# Pairing strands with a spirochete ATPase domain

How can a small protein satisfy exposed backbone hydrogen-bonding groups while fitting a surface of mixed greasy and charged side chains? That is the problem at this site on a histidine kinase/HSP90-like ATPase domain-containing protein from unclassified Spirochaetota. All structures and outcomes here are computed, and none is confirmed by experiment.

Target sequence: MNDNKEVKIHLSIKPTWSILKEVHEKTETFLKNKNFKIDFIEATIMCGAELVENAIKYGSEDEGHSIITFDLTTHEGEVVITVTNGIKDEKDALNVKTHIDKVKRTDDPGKLYTERLMELMENPKPGVSQLGLYRIAYEGEFKLDYIFKNKLLSVIAQRKY

Starting binder: EEEKKSKLIAIIKEEPDGTLTISFLFIKDDDDDDDEEELTEEEIEEIIKTNREVAKEVKEEKQ

This is the structural model for those sequences.
Amino acid sequence: MNDNKEVKIHLSIKPTWSILKEVHEKTETFLKNKNFKIDFIEATIMCGAELVENAIKYGSEDEGHSIITFDLTTHEGEVVITVTNGIKDEKDALNVKTHIDKVKRTDDPGKLYTERLMELMENPKPGVSQLGLYRIAYEGEFKLDYIFKNKLLSVIAQRKY
Amino acid sequence: EEEKKSKLIAIIKEEPDGTLTISFLFIKDDDDDDDEEELTEEEIEEIIKTNREVAKEVKEEKQ
Repeated sequence: MNDNKEVKIHLSIKPTWSILKEVHEKTETFLKNKNFKIDFIEATIMCGAELVENAIKYGSEDEGHSIITFDLTTHEGEVVITVTNGIKDEKDALNVKTHIDKVKRTDDPGKLYTERLMELMENPKPGVSQLGLYRIAYEGEFKLDYIFKNKLLSVIAQRKY
Repeated sequence: EEEKKSKLIAIIKEEPDGTLTISFLFIKDDDDDDDEEELTEEEIEEIIKTNREVAKEVKEEKQ
């Protein structure tokens, strides 16, 4: 058996839609081939989409950090999704940190999600809402974390299966 | 309207212990000149390695 299987696929695509579509399709195919339950697959796809969308929205293109990486790893009963992008302005990383810290501290992710949604309905903040992070925790049941180092922001979502 | 294209590189890697990693790289493709700005496979692997090392620090610290 080949110990390290690696397949590289190169596509010329529009940035936002094509990336999200590829993440969706590849994640779905991989998890289906490993016989994961459909609700887990759907939660994982939603999580990946929200994190990649954030990376596209907040990623810097100016300093050679135009590269977004998405890693989905399954190991010993846990799925871990990591999305990494370059951040030019530390203020954007602070924004992500603030929301992830709120998500990590809550005892009731559904209440937190509802409260955030109501806040945004009264004071819309296009492009900086971060509602997806709250959905990941509530609907996806993922634990969120992050690291900001060397001008790279990594957002980590993990869920046991 | 729609001038900028991007390249997506998808890498699927399976480790001997059954761990599977799916990696996507979104690479800005052009400034009207796309002939000499392609990343080599070595550069792609280094970027992926760097991003993964940053992410691994969270896992090791959380214990």

The binder has 63 residues. Its first strand pairs with the target from Lys5 to Ile13, its second pairs from Ile68 to Thr74, and its helix lies across the target's sheet. Each candidate is made from, and compared with, the best design so far, called the parent sequence. Replacements are always in the binder.

## The strands and their surroundings

Is serine 6 to alanine, with lysine 28 to leucine, a gain or a loss for binding?

Prediction: Seemingly a gain. Ala6, on the first strand, keeps serine's backbone bond to target Ile13 and adds packing against Ile13 and Ile19. On the second strand, Lys28 only grazes the target, whereas Leu28 packs against target Ser66 and bonds to its backbone. Nonpolar side chains plausibly suit both spots, though the credit cannot be divided. Both enter the parent sequence.

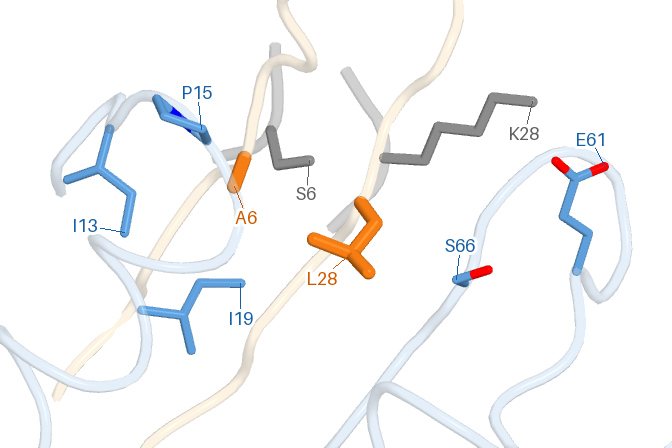
Serine 6 to alanine and lysine 28 to leucine near target Ile13, Ile19 and Ser66, with old side chains gray, new ones orange and target residues blue. Dashes in these pictures mark polar contacts in a single prediction; the discussion ignores those that don't recur across predictions.

Quick check on glutamate 14 to aspartate: gain, loss or wash?

Prediction: A wash. The shorter acid retains the salt bridge to target Lys34, while its backbone bond moves from target Lys5 to Glu6. Binder Ala6 and Leu8 lose backbone bonds and binder Lys4 gains some, perhaps an even trade. Glu14 stays.

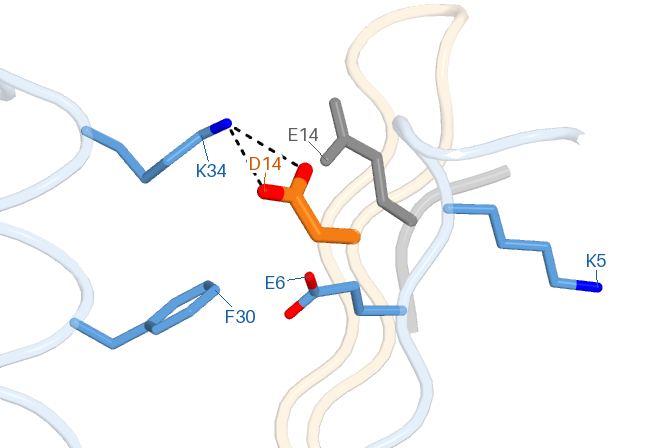
Glutamate 14 to aspartate with target Lys5, Glu6 and Lys34.

Does phenylalanine 26 to methionine, with aspartate 30 to proline, improve binding?

Prediction: Yes. Met26, on the second strand, keeps the ring's contacts with target Ile19 and Ile68, gives up Val23, and reaches Val52, Thr69 and Phe70. A flexible chain may fit this greasy pocket better. In the following loop, Asp30 has no lasting contact and Pro30 merely brushes target His65, but proline could help by stiffening the loop. Both are carried forward.

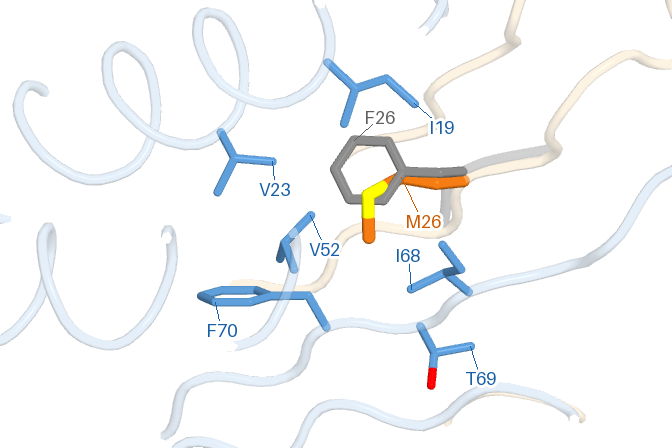
Phenylalanine 26 to methionine among target Ile19, Val23, Val52, Ile68 and Phe70.

Would you call glutamate 41 to tyrosine a gain or a loss?

Prediction: Apparently neither. Tyrosine at this helix position still rests against target Lys8 but cannot form glutamate's salt bridge, and the bridge from binder Glu45 also disappears. These charge pairs seem dispensable here. The parent sequence stands.

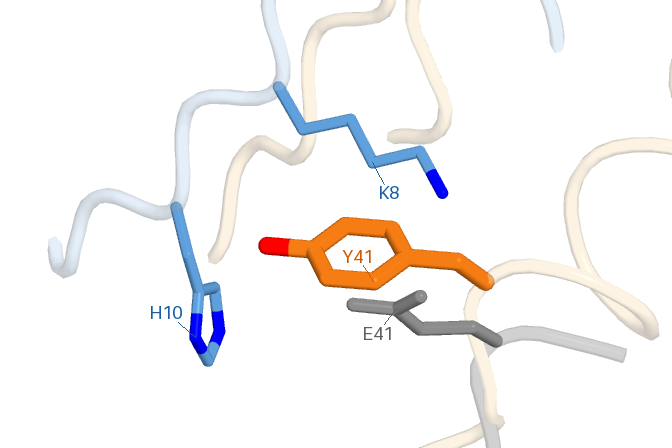
Glutamate 41 to tyrosine beside target Lys8 and His10.

Gain, loss or wash for alanine 6 to leucine with leucine 28 to serine?

Prediction: A loss. Leu6 packs against target Ile19 instead of Thr16, and its backbone bond slips from target Ile13 to Lys14. Ser28 holds the backbone bond to target Ser66 but forfeits leucine's packing on Ile56 and Ile68. Crowding at 6, lost nonpolar contact at 28, or both could be responsible. Neither is kept.

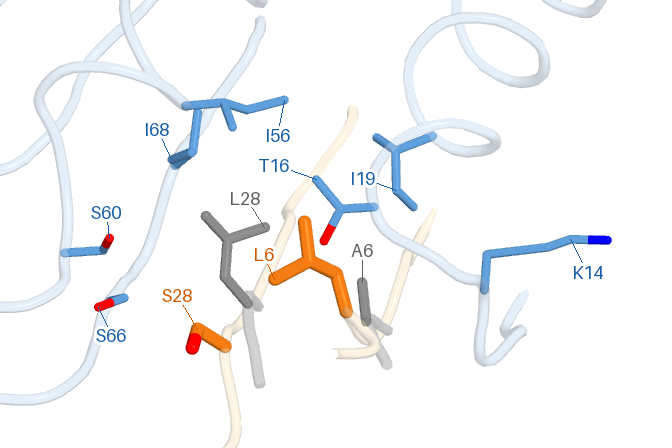
Alanine 6 to leucine and leucine 28 to serine with target Lys14, Ile19, Ile56 and Ile68.

Does binding benefit from alanine 10 to isoleucine plus valine 58 to isoleucine?

Prediction: No, the pair is roughly neutral. Ile10 preserves the first strand's bond to target Ile9 and adds packing on Lys26. On the helix, Ile58 extends valine's contact with target Ile147 to Asp145 and Ile156. Small contacts vanish elsewhere, possibly offsetting the extra bulk. Both are set aside.

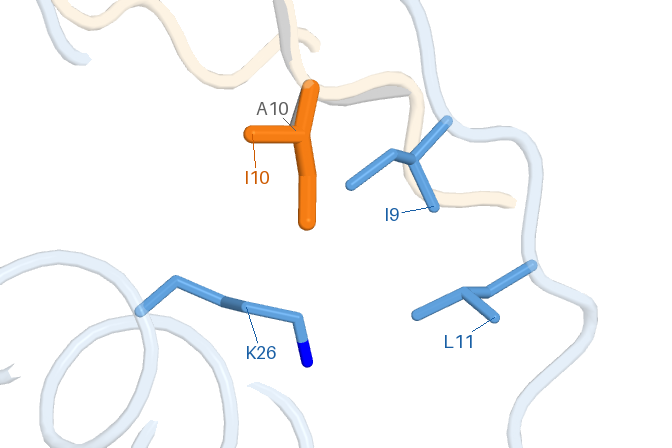
Alanine 10 to isoleucine near target Ile9, Leu11 and Lys26.

Is lysine 7 to arginine, with aspartate 31 to asparagine, a gain or a loss?

Prediction: Neither, it seems. Both basic side chains at 7 only skim target Leu11, arginine also nearing His10. Asn31 loses a faint loop contact with target His65. These positions probably contribute little, and the parent sequence is unchanged.

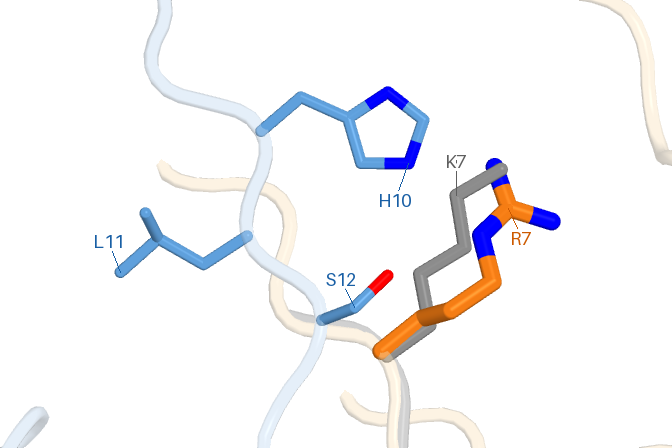
Lysine 7 to arginine near target His10, Leu11 and Ser12.

What about glutamate 14 to glutamine with aspartate 31 to glutamate: gain, loss or wash?

Prediction: A wash. Gln14 keeps the backbone bond to target Lys5 and swaps the salt bridge with Lys34 for a hydrogen bond, suggesting that a neutral polar partner suffices. Glu31 trades a glancing contact with target His65 for proximity to the like-charged Glu63. Neither is adopted.

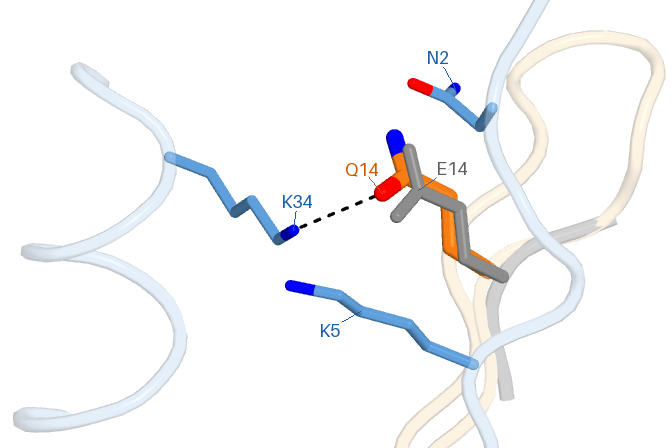
Glutamate 14 to glutamine with target Lys5 and Lys34.

## The helix and nearby strand positions

Does lysine 62 to serine improve binding?

Prediction: No, it makes little difference. Near the helix end, Lys62 forms a salt bridge with target Asp145 but sits close to target Lys104. Serine sheds both the attraction and the repulsion, which may cancel. Lys62 remains.

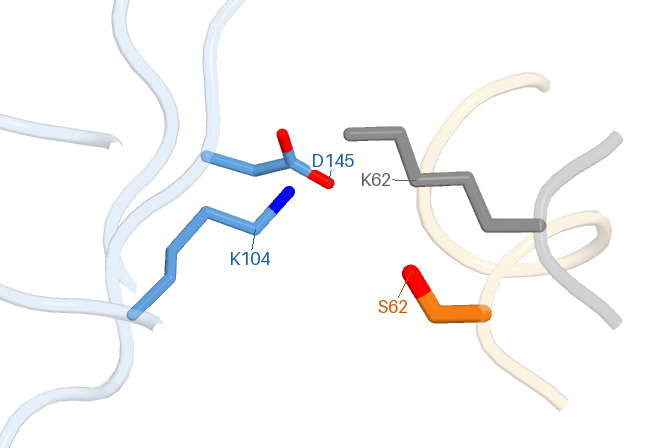
Lysine 62 to serine with target Lys104 and Asp145.

Would you expect a gain or a loss from glutamate 2 to alanine with glutamate 45 to lysine?

Prediction: Seemingly neither. Ala2 loses only a slight touch of target Pro15. On the helix, Glu45 attracts target Lys8 and repels Glu6, and Lys45 does the reverse. This mixed patch appears to offer either charge the same compromise. The candidate is dropped.

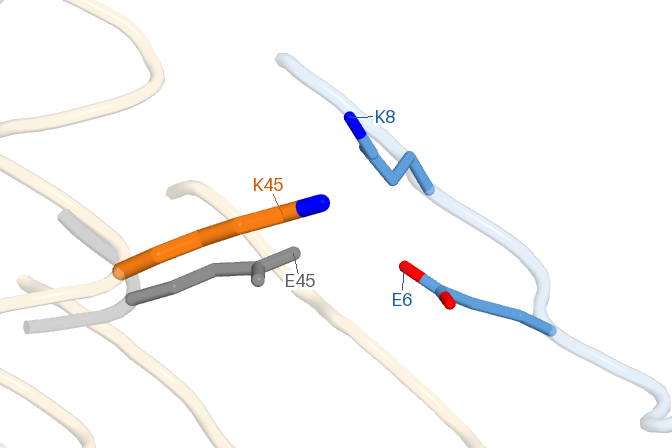
Glutamate 45 to lysine with target Glu6 and Lys8.

Quick check on serine 23 to arginine with asparagine 51 to threonine: gain, loss or wash?

Prediction: A wash. On the second strand, Arg23 turns serine's hydrogen bond with target Asp71 into a salt bridge. On the helix, Thr51 still bonds to target Thr69 and packs there instead of on Thr84. Both polar links survive, which may explain the tie. The parent sequence holds.

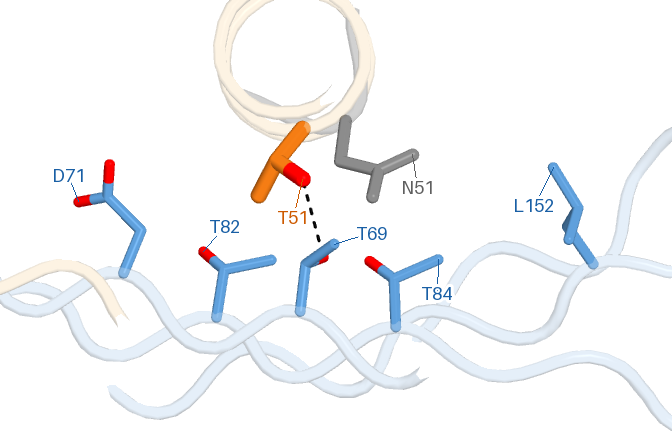
Asparagine 51 to threonine near target Thr69, Asp71 and Thr84.

Does glutamate 15 to phenylalanine help binding?

Prediction: No, it is about neutral. At the end of the first strand, glutamate grazes target Asn4 and the ring grazes Asp3, so neither finds much to hold. The replacement is not kept.

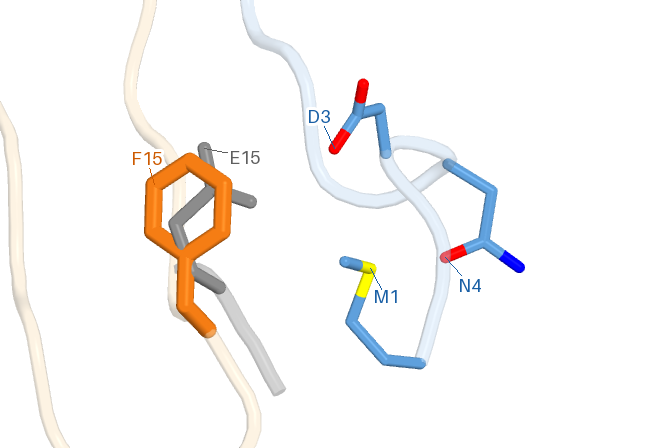
Glutamate 15 to phenylalanine near target Met1, Asp3 and Asn4.

Is lysine 59 to leucine a gain or a loss?

Prediction: A gain, it appears. The helix gives up a salt bridge to target Glu78, and leucine settles against target Val80, Ile156 and Gln158. Covering this largely nonpolar patch is probably worth more than an exposed charge pair that competes with water. Leu59 joins the parent sequence.

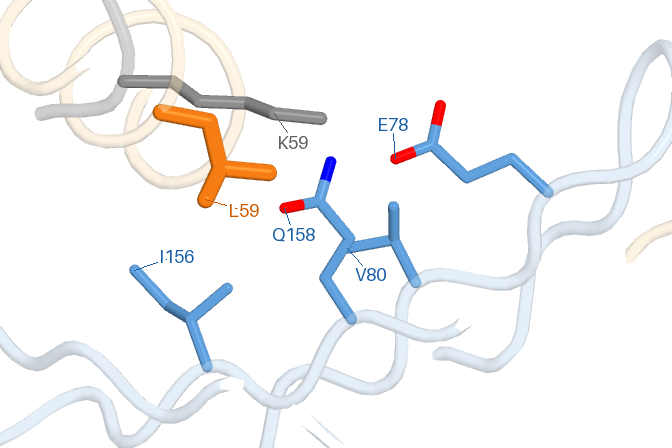
Lysine 59 to leucine with target Glu78, Val80, Ile156 and Gln158.

## The strand pairing and its flanks

With Leu59 in the parent sequence, is glutamate 15 to phenylalanine a gain, loss or wash?

Prediction: A gain. Glu15 has no persistent contact here, whereas Phe15 packs against target Asn4. Binder Glu14 adds packing on target Lys34, although binder Leu20 loses some nearby. The contacts do not clearly explain the difference from the earlier tie, so the benefit may depend on context. Phe15 is kept.

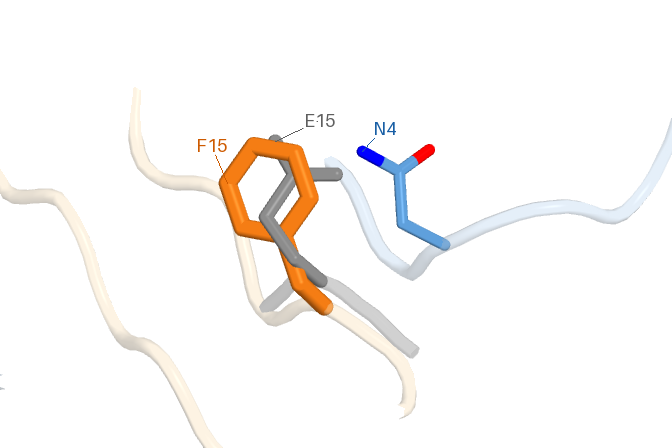
Glutamate 15 to phenylalanine beside target Asn4.

Does serine 23 to leucine improve binding?

Prediction: No, it makes binding far worse. The hydrogen bond to target Asp71 disappears, the binder shifts, and Leu23 lands against target Ile67. Binder Lys4 also loses its bonds to target Thr16. Since arginine is tolerated here, alongside Thr51, the likely problem is the missing polar partner for Asp71 rather than size. Ser23 stays.

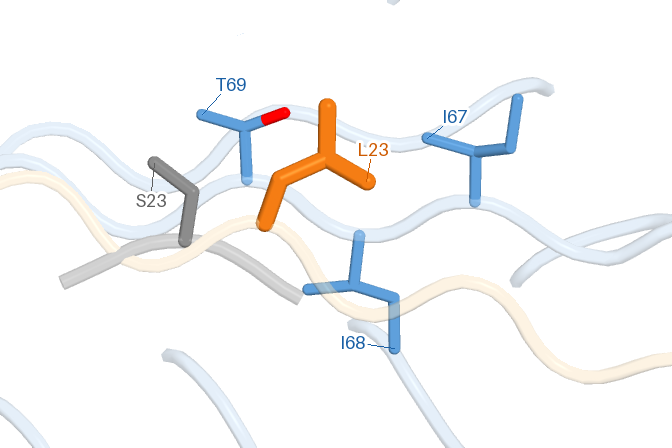
Serine 23 to leucine near target Ile67, Ile68 and Thr69, with the old binder laid onto the new pose.

Would you judge lysine 4 to arginine a gain or a loss?

Prediction: Seemingly a wash. Arg4, in the loop before the first strand, retains the backbone bonds to target Thr16 and adds packing on Ser60, while binder Ala6 switches its backbone bond from target Ile13 to Lys14. Position 4 seems to work mainly through its backbone. Lys4 is retained.

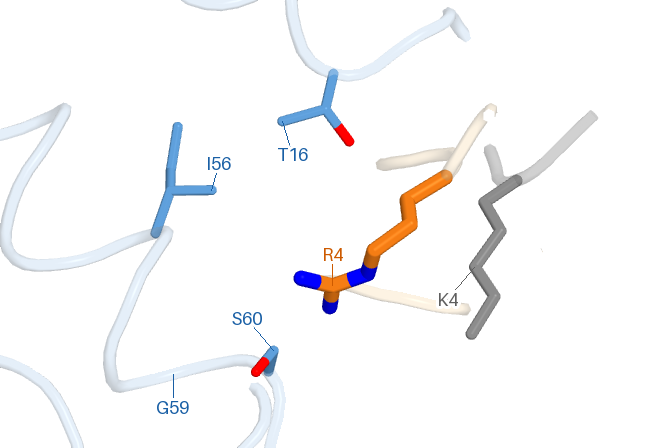
Lysine 4 to arginine near target Thr16, Gly59 and Ser60.

## The whole interface

The best design carries Ala6, Phe15, Met26, Leu28, Pro30 and Leu59. It is predicted to bind far better than the starting binder, with a confidently modelled interface.

Final sequence: EEEKKAKLIAIIKEFPDGTLTISFLMILDPDDDDDEEELTEEEIEEIIKTNREVAKEVLEEKQ

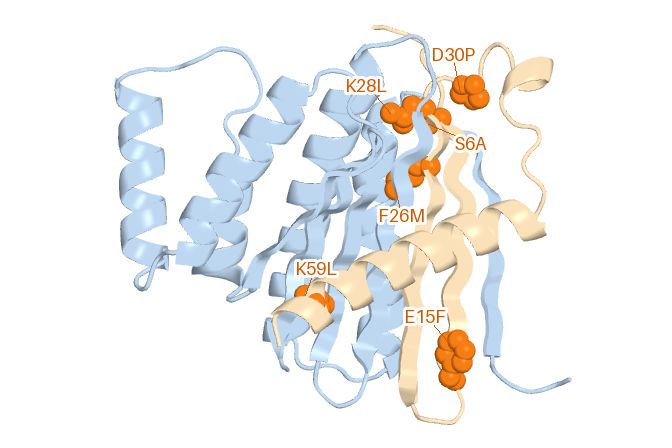
The final complex, with the target pale blue, the binder pale orange and side chains that differ from the start as orange spheres.

What does this target want? The predictions favor two strands paired with its backbone, through binder positions 6 to 14 and 20 to 28, backed by nonpolar packing. That means a small Ala6 near target Ile19, Phe24 against target Val23 and Phe70, Met26 and Leu28 around target Ile68, and Leu59 on target Val80 and Ile156. The residues at 6 and 28 are supported only as a pair, as are Met26 and Pro30, and Phe15 helps only in the later parent sequence.

They also favor a hydrogen-bond donor at binder position 23 for target Asp71, while the charges at 14, 41, 45 and 62 seem negotiable. The changes they advise against are leucine at 23 and the combination of a bulkier residue at 6 with a small polar one at 28.